The target is a YlxR domain-containing protein from Bacillota, possibly a single domain of the full protein. Its site is a mostly helical surface that mixes hydrophobic side chains with polar and charged ones.

Target sequence: MKKKKIPLRKCIACGENKPKKELLRVVRKSDSDIEVDLTGKVNGRGAYICANLNCLNTVKKTKKLGKVLECEIPSKVYDELFKIISCDKQE

Starting design, a 66-residue helical minibinder: SYEAEAYRLLSEVQRKLKMVRRKRVRNFIKDILMGMMENDKLSSEEQVIIYSTLTIMLERELRRQQ

Folding the sequences together gives this model.
Amino acid sequence: MKKKKIPLRKCIACGENKPKKELLRVVRKSDSDIEVDLTGKVNGRGAYICANLNCLNTVKKTKKLGKVLECEIPSKVYDELFKIISCDKQE
Amino acid sequence: SYEAEAYRLLSEVQRKLKMVRRKRVRNFIKDILMGMMENDKLSSEEQVIIYSTLTIMLERELRRQQ
Repeated sequence: MKKKKIPLRKCIACGENKPKKELLRVVRKSDSDIEVDLTGKVNGRGAYICANLNCLNTVKKTKKLGKVLECEIPSKVYDELFKIISCDKQE
Repeated sequence: SYEAEAYRLLSEVQRKLKMVRRKRVRNFIKDILMGMMENDKLSSEEQVIIYSTLTIMLERELRRQQ
């Protein structure tokens, strides 16, 4: 009998595995419909990043979000991630 | 390396930014950070210089808040 699993996901920027709730999810719902998923329940292919500016900077520089999701990432997605990470909602 | 230092400094800037109470100051720093992230041509050395300057500004603001 396996222990109760804590769902982990790998940050595509730094490669660390963290509980899903500690990561920000970007989901591709369709080829042109990309959004930040704060609920974790939006259906689609997702990519996860740590909620810090270093990881955001890394994915912007390397274009890793677009590579993983296999699509162009609208600049407004990066803007939304920045707003979330830079502490507009800190608990 | 400059890359490692830029990484460390950005983490420090973000941590201190969360402690700033004045929204106007916080938004000013956020705007600078956003501009740097939109500029794909900044070297790690240039990033270190800017992040170091932001750290000094943040330290002064946090001292004022005490």

The binder's first helix lies mainly against target Asn52, Leu53 and Asn54, while its second covers target Phe82 and the nearby Leu56, Asp79 and Ser86. Every structure and outcome here comes from prediction, not from measured binding. Each trial is made from, and compared with, the baseline, meaning the best design so far.

## Trial 1: Y7F, L33R, M34W

Together, Y7F, L33R and M34W give a large predicted loss. In the baseline, binder Tyr7 rests on target Asn54, and binder Leu33 and Met34 meet target Phe82. The variant cannot be placed reliably. A charge and a bulky ring beside Phe82 may be poorly tolerated, but no single mutation can be blamed.

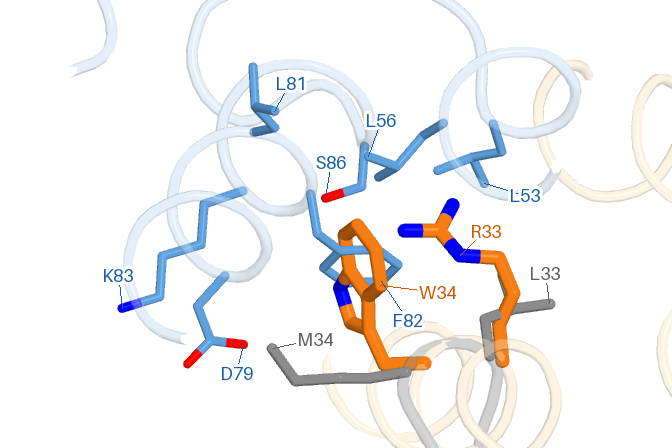
M34W and L33R overlaid on the baseline pose near target Asp79 and Phe82, with old side chains gray, new ones orange and target residues blue. These views use one predicted model apiece and draw its polar contacts as dashes; only those that persist from model to model count as bonds in the text.

## Trial 2: R26N, K30L, L33M

The combination of R26N, K30L and L33M is inferior by the score. All three lie in the second helix, where binder Lys30 touches target Phe82 and Ser86 and forms a salt bridge with Asp88. Leucine cannot keep that bridge, though the combined changes and an uncertain pose leave the cause open.

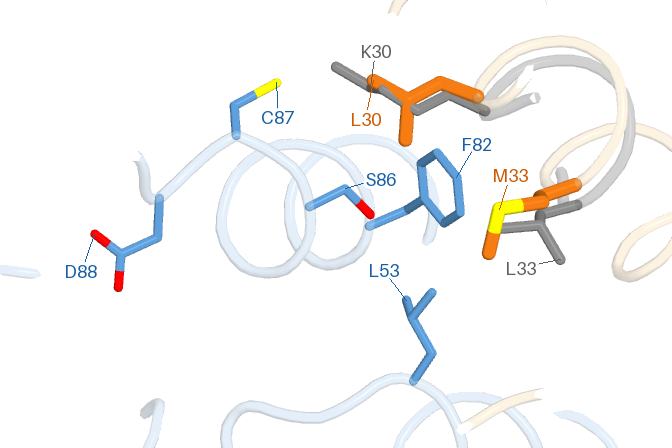
K30L and L33M beside target Phe82, Ser86 and Asp88.

## Trial 3: Y7F, L10N, S11A

A large predicted loss follows Y7F, L10N and S11A. Binder Leu10 normally sits against target Leu53 and Asn54, and binder Ser11 hydrogen-bonds to that asparagine. No dependable pose emerges, plausibly because the first helix gives up both a hydrophobic contact and a bonding hydroxyl.

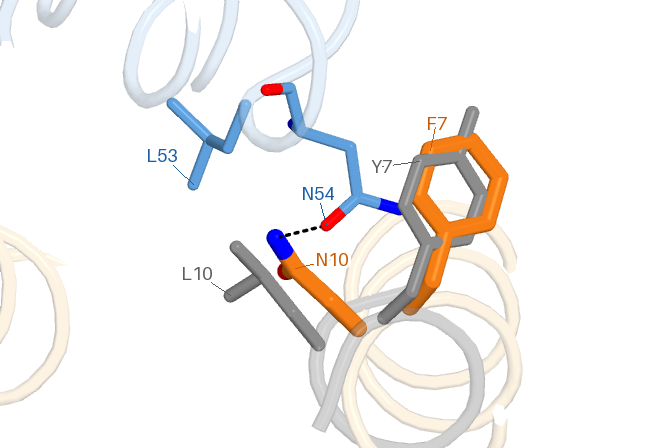
L10N and Y7F beside target Leu53 and Asn54.

## Trial 4: A6Y, K30V, Y51L

With A6Y, K30V and Y51L, the design is inferior by the score. Binder Ala6 has no persistent target contact, and binder Tyr51 only grazes target Asn57. Valine at binder position 30 is short and less suited to a helix than lysine, but the variant's placement is too uncertain to confirm a cause.

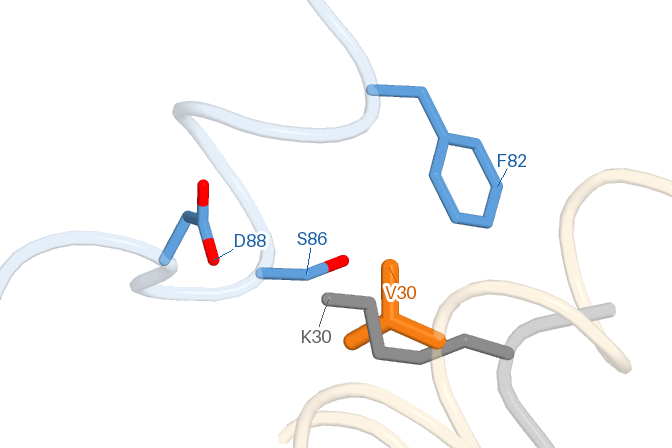
K30V near target Phe82, Ser86 and Asp88.

## Trial 5: E38L

E38L alone brings a predicted loss. Binder Glu38 lies close to the similarly charged target Asp79, so removing its charge might have been expected to help. The variant has no reliable pose, and the contacts do not explain the result.

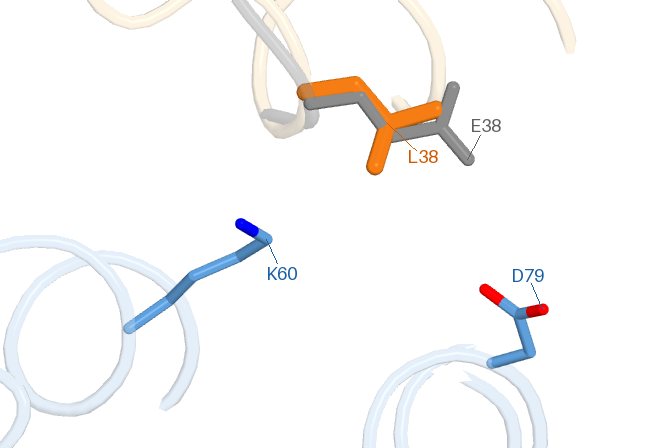
E38L near target Lys60 and Asp79.

## Trial 6: K30I

K30I leaves the score about level and is not kept. The binder's isoleucine loses the salt bridge to target Asp88, but retains contact with Phe82 and Ser86 and adds Cys87. Either the bridge matters little or the nonpolar packing appears to make up for it.

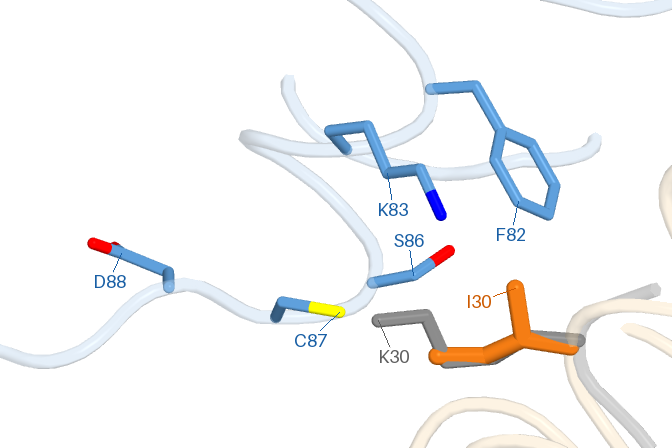
K30I among target Phe82, Ser86, Cys87 and Asp88.

## Trial 7: K18Y

K18Y is far inferior by the score. Binder Lys18, in the first helix, leans on target Cys87, whereas the tyrosine variant finds no dependable placement. A flexible, positive side chain may suit this edge of the site better than a rigid ring.

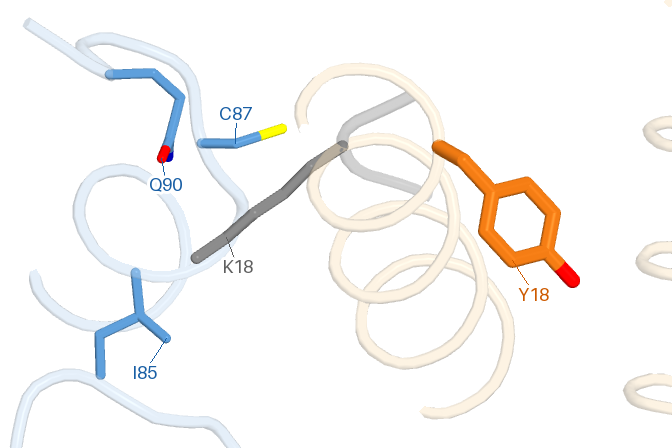
K18Y overlaid on the baseline pose near target Ile85, Cys87 and Gln90.

## Trial 8: Q14F, K18Y, E38Y

Combining Q14F, K18Y and E38Y produces a large predicted loss. Binder Gln14 hydrogen-bonds to the backbone of target Leu53 and Ile85, which a phenylalanine side chain cannot do. The new pose is unresolved, however, and K18Y causes a large loss even alone, so the effects of the others are unknown.

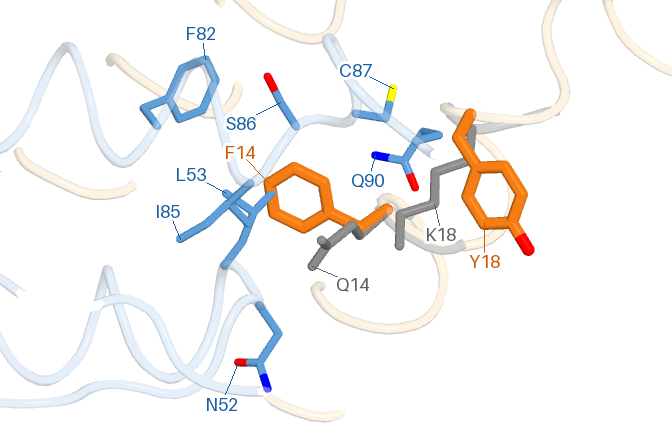
Q14F and K18Y overlaid on the baseline pose near target Leu53, Ile85 and Cys87.

## Trial 9: R26L, K30E, L33V

The variant carrying R26L, K30E and L33V is far inferior by the score. It puts an acid where binder Lys30 pairs with target Asp88, removes another positive charge, and shortens a side chain that meets target Phe82. Repulsion and poorer packing are plausible, though there is no trustworthy pose to show either.

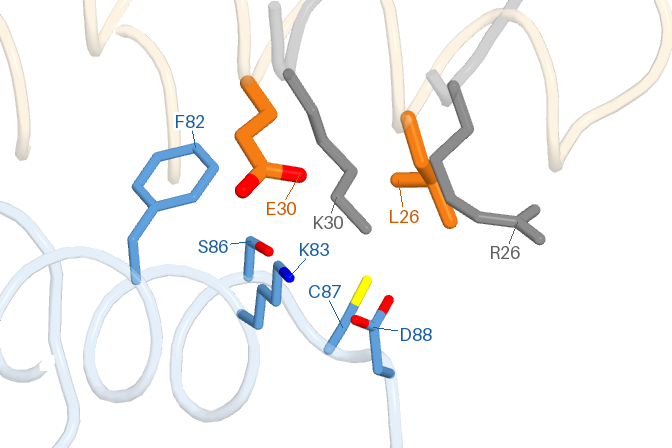
K30E and R26L overlaid on the baseline pose near target Phe82, Cys87 and Asp88.

## Trial 10: Q14E

Q14E gives a predicted gain and becomes the baseline. Binder Glu14 keeps glutamine's contacts with target Asn52 and Leu53, including the hydrogen bond to the Leu53 backbone, but loses the bond to Ile85. A carboxylate may accept the remaining bond more strongly, although the contacts alone do not establish why the design improves.

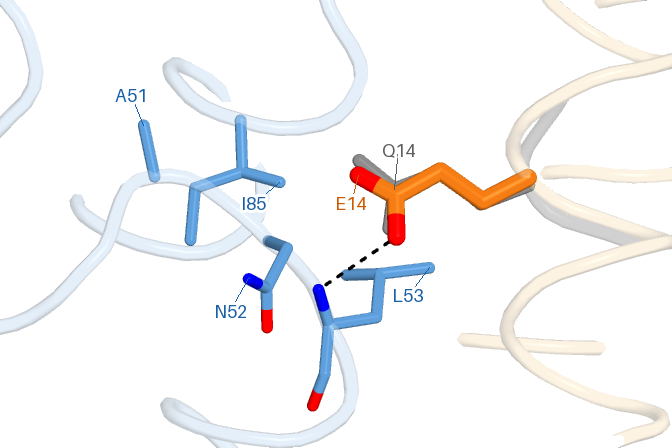
Q14E beside target Asn52, Leu53 and Ile85.

## Trial 11: Y7M, R26V, K41S

Adding Y7M, R26V and K41S makes the design superior by the score, and all are carried forward. Binder Met7 preserves the packing and backbone hydrogen bond with target Asn54. Binder Val26 gives up the salt bridge that Arg26 makes to target Asp88 in the Q14E baseline, and binder loop position 41 still has no lasting contact.

Elsewhere, binder Lys30 gains a hydrogen bond to the backbone of target Ser86, while binder Met37 loses touch with target Asn57. The gain cannot be assigned to any one mutation.

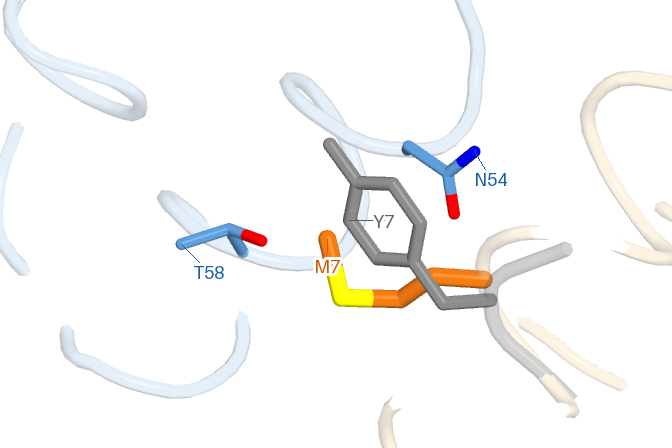
Y7M beside target Asn54 and Thr58.

## Trial 12: M34K

M34K yields a predicted gain and joins the baseline. Like methionine, binder Lys34 lies against target Asp79 and Phe82, and it adds a salt bridge to Asp79. Lysine probably suits this boundary because its hydrocarbon stem can cover the ring while its charged tip reaches the acid.

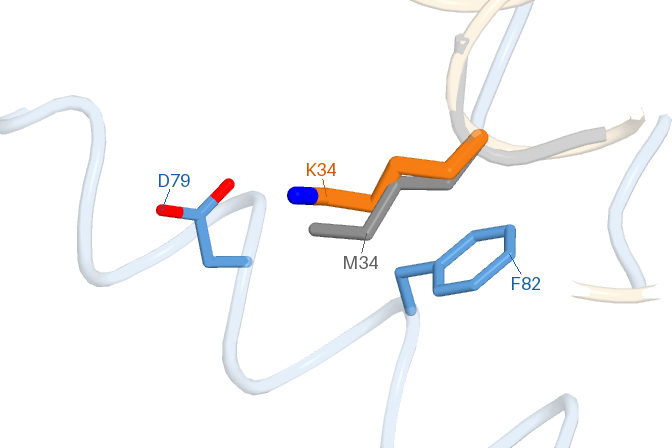
M34K beside target Asp79 and Phe82.

## Trial 13: K18D

K18D causes a large predicted loss. Binder Lys18 has no consistent target contact in this baseline, and the variant cannot be positioned with confidence, so contacts offer no explanation. Since tyrosine also fares badly here, lysine may contribute through longer-range charge effects or helix stability.

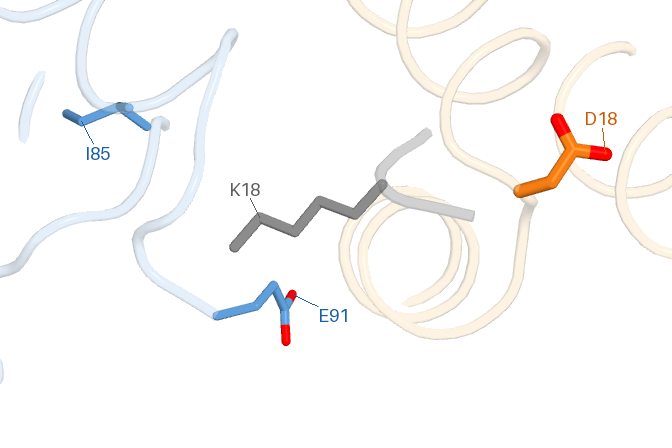
K18D overlaid on the baseline pose near target Ile85 and Glu91.

## Trial 14: M37W

By the score, M37W is inferior. The binder's tryptophan keeps methionine's contacts with target Leu56, Lys60 and Phe82, reaches Tyr78 and hydrogen-bonds to Asp79. Binder Asp40 also gains a salt bridge to target Lys60. However, binder Leu33 leaves target Phe82, and binder Lys34 loses its packing and salt bridge with target Asp79. The large ring seems to displace interactions worth more than those it adds.

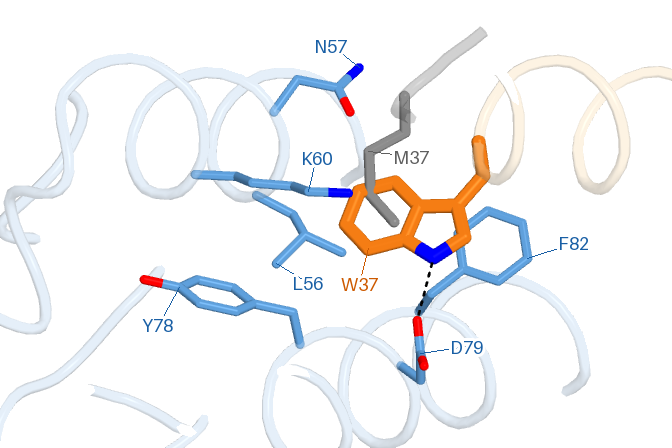
M37W among target Leu56, Lys60, Tyr78, Asp79 and Phe82.

## Trial 15: K30I

On the current baseline, K30I makes no appreciable difference to the score, so lysine stays. Binder Lys30 now touches only target Ser86. Isoleucine meets Phe82 as well, but binder Lys34 loses its packing against target Asp79, and these changes may offset each other.

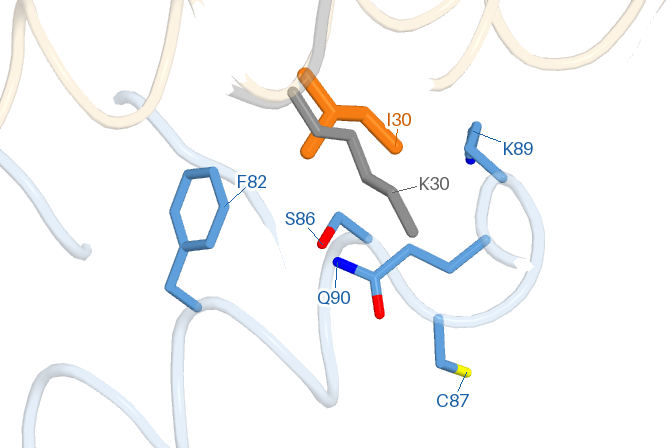
K30I near target Phe82, Ser86 and Cys87.

## Trial 16: E14Q, L33I, K34T

E14Q, L33I and K34T together are far inferior by the score. They reverse the favorable change at binder position 14, remove the lysine that bridges to target Asp79, and put beta-branched residues at positions facing target Phe82. Each could contribute, and the variant has no well-defined pose.

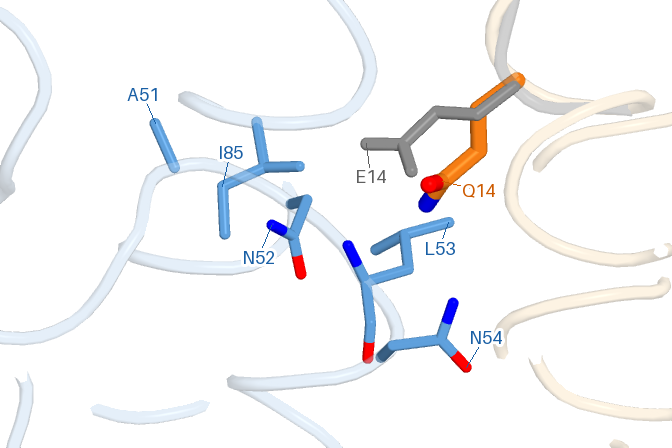
E14Q overlaid on the baseline pose near target Asn52, Leu53 and Ile85.

## Trial 17: L10V

L10V results in a predicted loss. Binder Leu10 spans target Leu53 and Asn54, whereas valine reaches only Leu53. The extra length of leucine probably fills this part of the interface more completely.

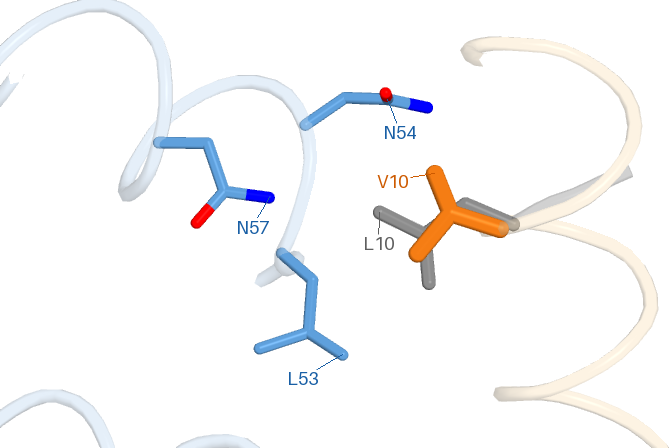
L10V beside target Leu53, Asn54 and Asn57.

## The resulting design

The best design overall comes from trial 12 and carries Y7M, Q14E, R26V, M34K and K41S. It is far superior to the start by the score, and its interface is predicted with confidence.

Final sequence: SYEAEAMRLLSEVERKLKMVRRKRVVNFIKDILKGMMENDSLSSEEQVIIYSTLTIMLERELRRQQ

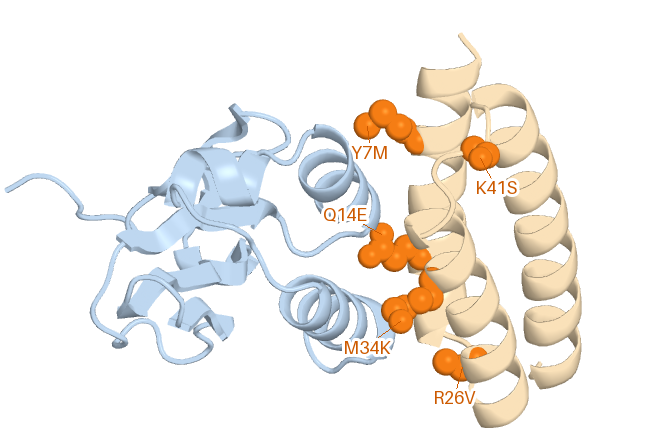
The whole final complex, with the target pale blue, the binder pale orange and side chains that differ from the start shown as orange spheres.

## What the target wants

On the binder's first helix, the predictions favor a close fit to target Asn52, Leu53 and Asn54. Leucine is preferred to valine at position 10, and glutamate to glutamine at 14, where it bonds to the target backbone. Binder Met7 and Ser11 hold target Asn54, though neither is tested alone.

On the second helix, they favor covering target Phe82 with aliphatic or flexible side chains: leucine at 33, methionine at 37, and a lysine at 34 that also pairs with target Asp79. Binder position 30 accepts lysine or isoleucine about equally.

The predictions argue against shortening binder Leu10, enlarging Met37 to tryptophan, replacing Lys18 with tyrosine or aspartate, or exchanging Glu38 for leucine. They favor keeping those last two charged residues even though their contacts give little sign of their value.